Client: What is the target?

Consultant: A DUF4262 domain-containing protein from Novosphingobium, possibly just one domain of it.

Client: I have an 82-residue minibinder to start from.

Target sequence: MTERHGQVLDLVTEHGYCAMLISDPDSDEPDWGYSVGFPKSLGQGEVIVFGLSDDVHRHMICEVFAKCQGAGLRLTDGVRIDGLLQGFDVIARKVHVSNIHTDHLRFAMWCSLFMCHQPLTEVYQLVWPSAATGLFPWDSGCHPDVIALQPALYQPRLNS

Starting binder: MSNYKIVAEEKDEDGDTVYYAQDREDPSKRYEIDEFIIYYLRKLIEEDGKSPEDLSEDFDKLKPFGVDEDIGKVVVEHILNR

Predicted structure:
Amino acid sequence: MTERHGQVLDLVTEHGYCAMLISDPDSDEPDWGYSVGFPKSLGQGEVIVFGLSDDVHRHMICEVFAKCQGAGLRLTDGVRIDGLLQGFDVIARKVHVSNIHTDHLRFAMWCSLFMCHQPLTEVYQLVWPSAATGLFPWDSGCHPDVIALQPALYQPRLNS
Amino acid sequence: MSNYKIVAEEKDEDGDTVYYAQDREDPSKRYEIDEFIIYYLRKLIEEDGKSPEDLSEDFDKLKPFGVDEDIGKVVVEHILNR
């Protein structure tokens, strides 16, 4: 048996991070991707993104890693990040602590504890705008589909 | 006193192992255990040299993974008894 935890640790050690790409056909929740290893390799929070394809999620995570590593990107709430999607900036939003939960971030939480000896406390959701209007989910008039594809983890969890 | 033991079962086609804390007398009473808990507690005891009696803070760090003190003690007992 190959241990998934060992594979994740090897990728973090070898490449600086692992991109987890999640699709659950039994859930009404959108697909998502998240990083594992950004705190260890960069001293920065993890990232999570919803509602796009696996390939786009992987690309966005990879580009954020590269920009933090070599282009001076510092992840903070509200920071705009260009170059992740053609023609649009993405806005990083700090995930509320009540949404740092094994439902969305299991391996990132594990890696933070195992490799950094600390509970995971810093996660940023990469929020993308409507391609048609440039509106973000918090903007008046944003299309409901763009909103529904991106659960707002930067707000308190209703069941916490 | 907890009457549970750790059991491991291969559950899917990929050969993934699932761990449970299972009642010793009633196998239908069991709780799935994140395998990370076992690996982390084993590392603390066997590699980092922590005394099993001093794991209270470590159990607290594992709460997001579904560990209460009772489950943590069952896992530690499993690690020590192999």

Where does it sit?

Consultant: Mainly against a target helix bearing Arg106, Met109, Trp110, Leu113 and Phe114, with nearby loops and the target's N-terminal end alongside. Every structure and outcome here is a computed prediction, not an experimental measurement.

Client: How does Phe36Met, in the binder's first helix, affect the bound state?

Consultant: It is predicted to stabilise it greatly. Phe36 lies against the target's Trp110, Leu113 and Phe114. Methionine gives up Leu113 but reaches Met1 and His5, while the binder's Asp34 and Ile37 now meet Trp110, Asp34 with a hydrogen bond. A flexible chain probably lets its neighbours settle closer than a rigid ring does. This mutant becomes the baseline, the design later swaps must beat.

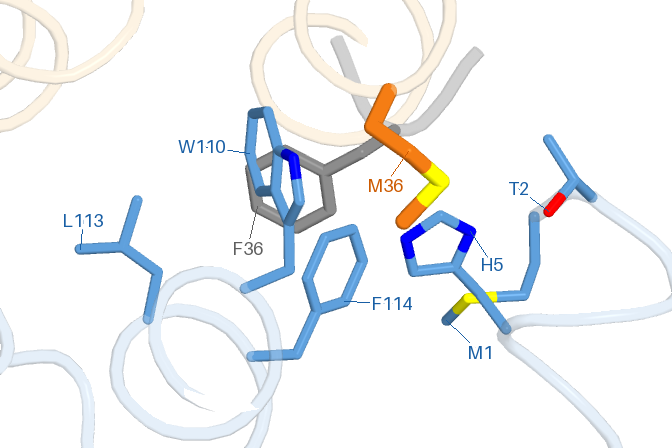
Phe36Met near the target's His5, Trp110 and Phe114, with the old side chain gray, the new one orange and target residues blue. Each close-up shows one of several predicted models, with close polar atoms joined by dashes; the text follows the consensus of the predictions, so the two can differ.

Client: Is Lys61Arg, in the second helix, a better binder?

Consultant: No, it is predicted to be worse. Lysine hydrogen-bonds to the backbone of the target's His117 and touches Pro119. Arginine keeps Pro119 and adds Leu113 but loses the bond, perhaps because its broader charged tip fits poorly here. Lys61 stays.

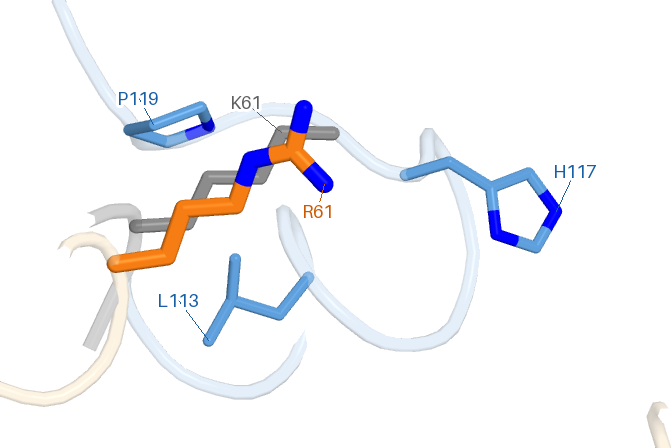
Lys61Arg beside the target's Leu113, His117 and Pro119.

Client: Would Met36Ile lose grip on the target?

Consultant: Yes, its predicted grip loosens sharply. Of methionine's target partners, isoleucine keeps only Trp110, and the binder's Asp34 and Ile37 both come away from that ring. Being hydrophobic is apparently not enough: a shorter, branched chain seems unable to span the site. Met36 stays.

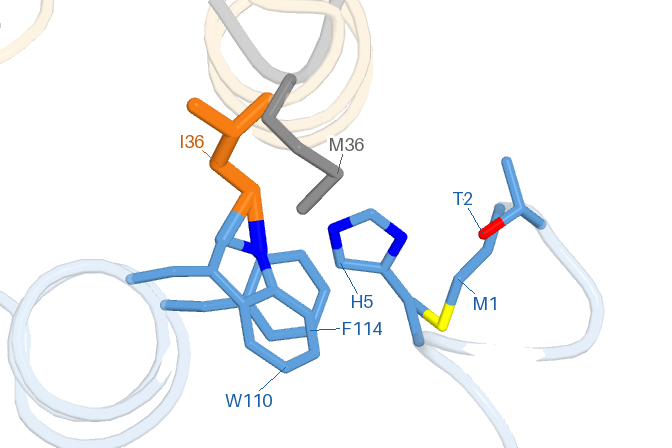
Met36Ile with the target's Met1, His5, Trp110 and Phe114.

Client: Does Ile37Ala improve or spoil binding?

Consultant: Neither, by the prediction. Both side chains rest against the target's Trp110, so a methyl group appears sufficient at this first-helix position. With no gain, the baseline keeps isoleucine.

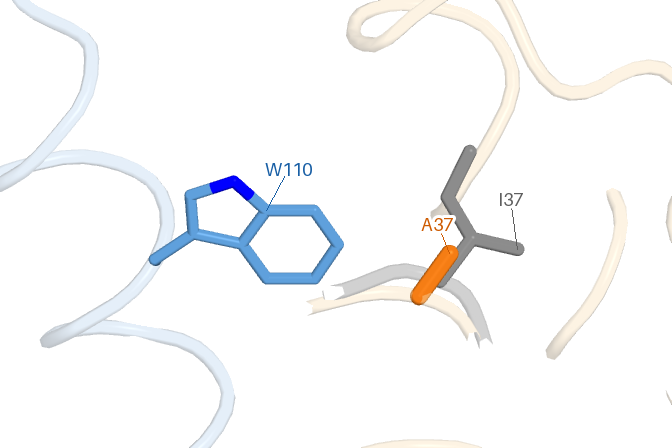
Ile37Ala next to the target's Trp110.

Client: What does Leu62Phe, in the second helix, do to the bound state?

Consultant: It is predicted to destabilise it badly. Leucine touches the target's Trp110, whereas phenylalanine meets Leu113 instead. The binder's Tyr39 gains Phe114 and its Tyr40 bonds to His117, but Asp34 loses Trp110 and Met36 loses Phe114. The larger ring probably shifts how the binder sits, and it is not kept.

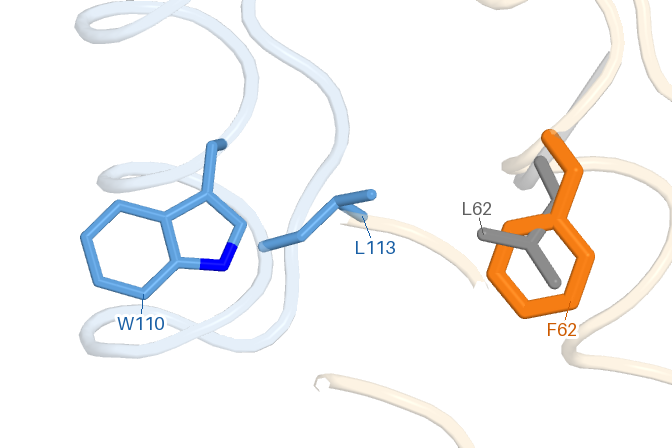
Leu62Phe near the target's Trp110 and Leu113.

Client: Is Ile37Gln the better binder?

Consultant: No, it is predicted to be far worse. Glutamine still touches the target's Trp110, so the contacts don't explain the drop. Since alanine is tolerated, my inference is that a longer, polar side chain is costly to bury here. The baseline stands.

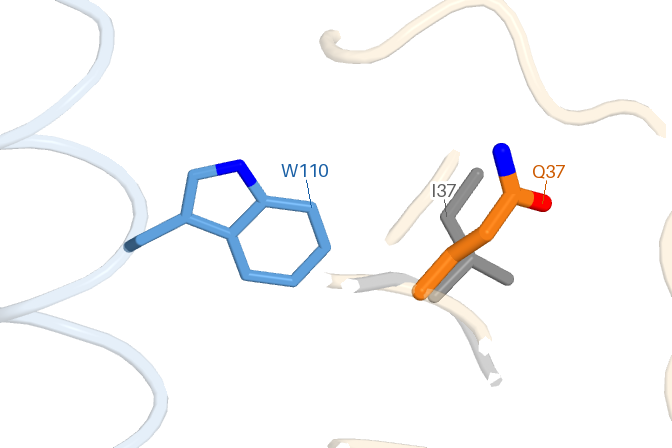
Ile37Gln against the target's Trp110.

Client: With Ile37Val, Tyr40Trp and Lys61Leu together, would the binder lose grip?

Consultant: No, its predicted grip tightens. Val37 keeps the contact with the target's Trp110. In the first helix, Trp40 retains tyrosine's partners, Trp110, Leu113 and Phe114, while adding His117 and a hydrogen bond to the Leu113 backbone. Leu61 trades lysine's hydrogen bond for packing against Leu113 and His117, and still touches Pro119. The binder's Leu44 and Asp58 also engage His117.

Broader nonpolar coverage plausibly helps, but no single swap can take the credit. All three enter the baseline.

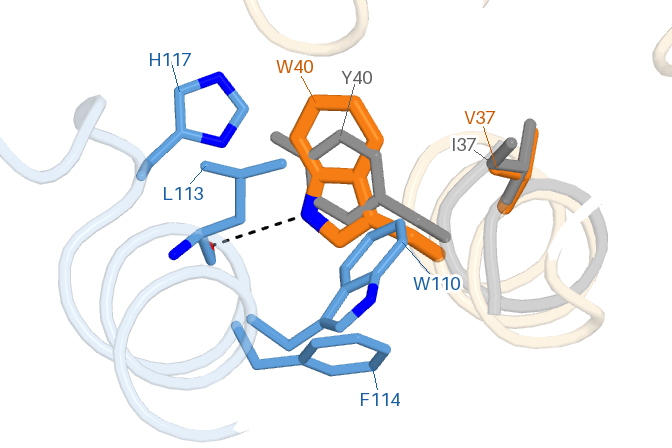
Tyr40Trp and Ile37Val with the target's Trp110, Leu113, Phe114 and His117.

Client: Does Tyr39Val, also in the first helix, tend to improve or spoil binding?

Consultant: It is predicted to improve it. Tyrosine touches the target's Thr2, while valine lies against Phe114, and the binder's Met36 picks up Thr2. A compact nonpolar group may suit the edge of Phe114 and leave methionine more room. Val39 joins the baseline.

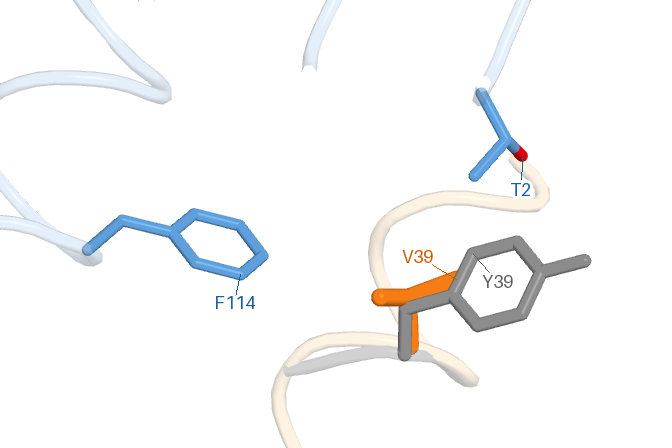
Tyr39Val near the target's Thr2 and Phe114.

Client: How would you describe the effect of Leu44Ala on the bound state?

Consultant: Its predicted stability is about unchanged. Leucine, further along the first helix, touches the target's His117, while alanine makes no lasting contact. The binder's Val39 loses Phe114, Trp40 loses Trp110 and Glu35 only touches Thr2 instead of bonding to it, but Met36 and Val39 gain Met1. These shifts may offset one another, and leucine looks dispensable, though the baseline retains it.

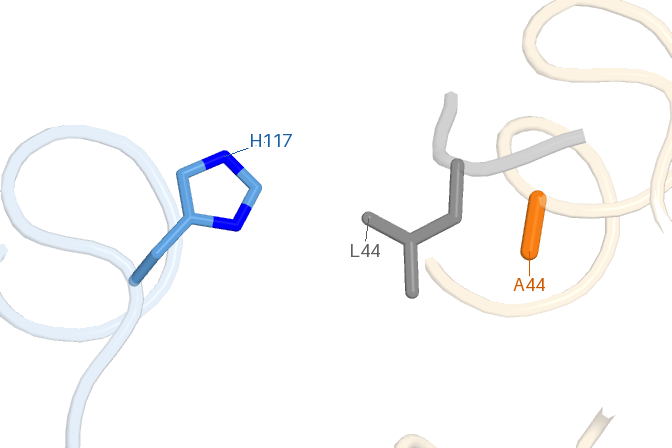
Leu44Ala beside the target's His117.

Client: In this setting, does going back with Met36Phe give a better binder?

Consultant: No, the prediction is far worse. The ring keeps the target's His5, Trp110 and Phe114 but misses Thr2, and the binder's Trp40 slips off Trp110. Those small changes hardly account for so large a drop, but the result agrees with the other swaps here: a long, unbranched, flexible chain seems to fit best. Met36 remains.

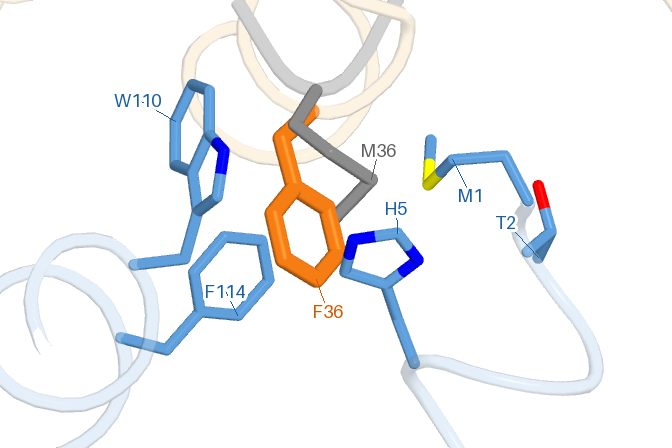
Met36Phe among the target's Thr2, His5, Trp110 and Phe114.

Client: Would Ala21Val, Val39Tyr and Trp40Tyr together weaken the grip?

Consultant: Yes, it is expected to loosen. Position 21, in a binder strand, has no stable target contact with either residue. Tyr39 leaves the target's Phe114 for Thr2, which the binder's Met36 loses. Tyr40 gives up His117 and the bond to the Leu113 backbone. Reversing the helpful swap at 39 probably contributes, but this mutant cannot apportion the loss. None is carried forward.

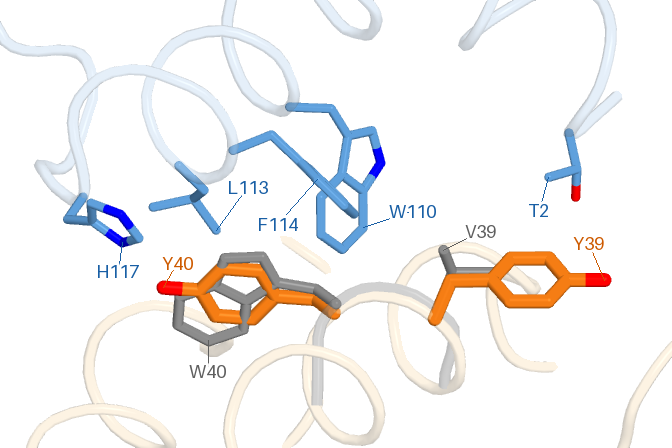
Trp40Tyr and Val39Tyr with the target's Thr2, Trp110, Leu113, Phe114 and His117.

Client: Does Asp34Trp, in the loop before the first helix, help or hurt?

Consultant: It is predicted to hurt binding severely. Aspartate forms a salt bridge with the target's Arg106 and a hydrogen bond with Trp110. Tryptophan lies against both, and Phe107, but makes neither polar link. The binder's Met36 gains a backbone hydrogen bond with Trp110 yet loses Phe114, and Val37 loses Trp110. Bulk seems a poor substitute for a well-placed negative charge, so Asp34 stays.

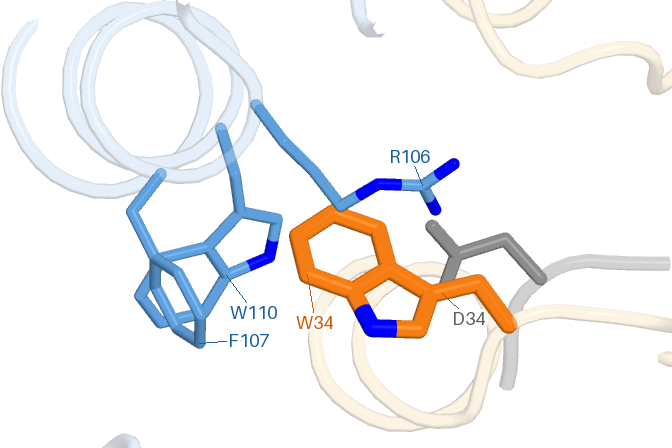
Asp34Trp beside the target's Arg106, Phe107 and Trp110.

Client: What is the impact of Phe65Gln, in the loop after the second helix?

Consultant: The modelled bound state is destabilised. Phenylalanine covers the target's Thr102, Met109, Trp110 and Leu113. Glutamine loses Thr102 and offers the rest a polar amide, probably a poorer match for this greasy patch than an aromatic ring. The baseline keeps Phe65.

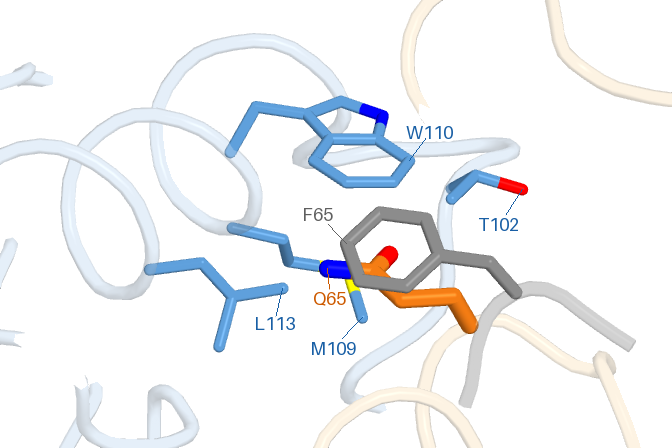
Phe65Gln against the target's Thr102, Met109, Trp110 and Leu113.

Client: Does Trp40Met make a better binder?

Consultant: No, it is predicted to be much worse. Methionine keeps the target's Leu113 and Phe114 but loses Trp110, His117 and the backbone hydrogen bond. The binder's Asp34 also parts from Trp110, and a new salt bridge from its Glu35 to the target's Arg4 does not rescue the mutant. This position seems to need tryptophan's broad ring and its NH donor, so Trp40 stays.

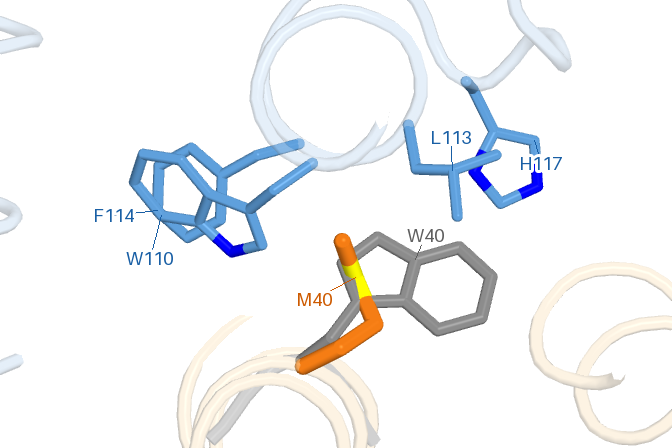
Trp40Met with the target's Trp110, Leu113, Phe114 and His117.

Client: Would Asp34Thr, Glu35Leu and Val37Leu together lose grip?

Consultant: Yes, the predicted grip is far looser. Thr34 only grazes the target's Trp110, with neither the hydrogen bond nor the Arg106 salt bridge. Leu35 touches Thr2 where glutamate hydrogen-bonds to it, and Leu37 meets Trp110 as valine does. Losing aspartate is a likely cause, given Asp34Trp, but the swaps are not separated here. None is kept.

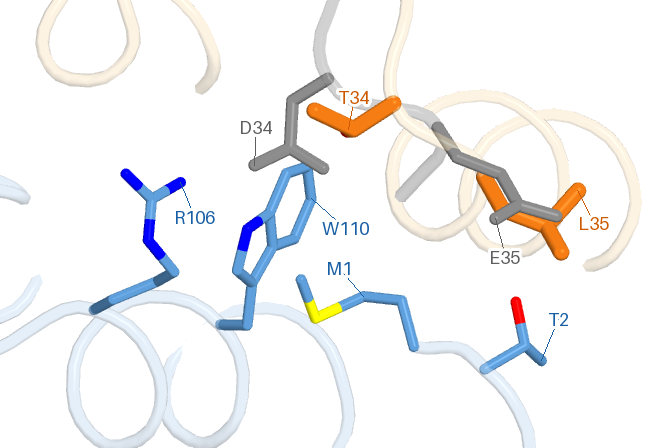
Asp34Thr and Glu35Leu near the target's Thr2, Arg106 and Trp110.

Client: Which design is best overall?

Consultant: The one carrying Phe36Met, Ile37Val, Tyr39Val, Tyr40Trp and Lys61Leu. It is predicted to bind far better than the start, and its interface is modelled with confidence.

Final binder: MSNYKIVAEEKDEDGDTVYYAQDREDPSKRYEIDEMVIVWLRKLIEEDGKSPEDLSEDFDLLKPFGVDEDIGKVVVEHILNR

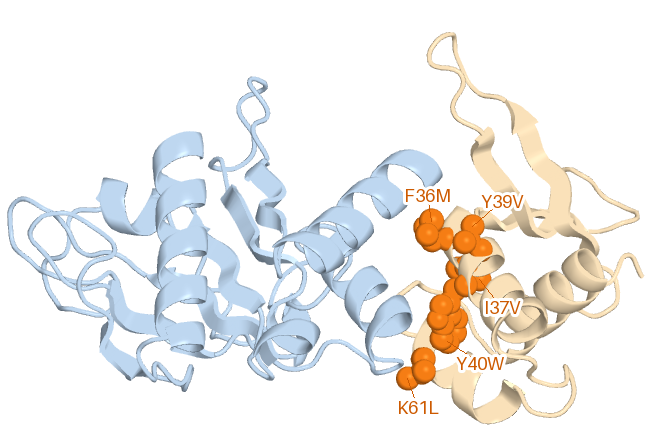
The whole final complex, with the target pale blue, the binder pale orange and side chains that differ from the start as orange spheres.

Client: So what does this target want from a binder?

Consultant: The predictions favor close nonpolar coverage of its Trp110, Leu113 and Phe114, with polar links at the edges. On the binder, that means aspartate at 34 to pair with Arg106 and Trp110, flexible methionine at 36 to reach from the target's N-terminal end to Phe114, and tryptophan at 40 to extend to His117 and bond to the Leu113 backbone. They also favor compact nonpolar residues at 37 and 39, leucine at 62 and phenylalanine at 65. Leucine at 61 is supported only as part of a combination, and 44 tolerates alanine.

They argue against replacing Asp34, against isoleucine or phenylalanine at 36, and against glutamine at 37 or 65. Tyrosine at 39, methionine at 40, arginine at 61 and phenylalanine at 62 also fare worse. Be wary of any swap that pulls the binder's Asp34 away from the target's Trp110, since that loss recurs among the mutants with the poorest predicted binding.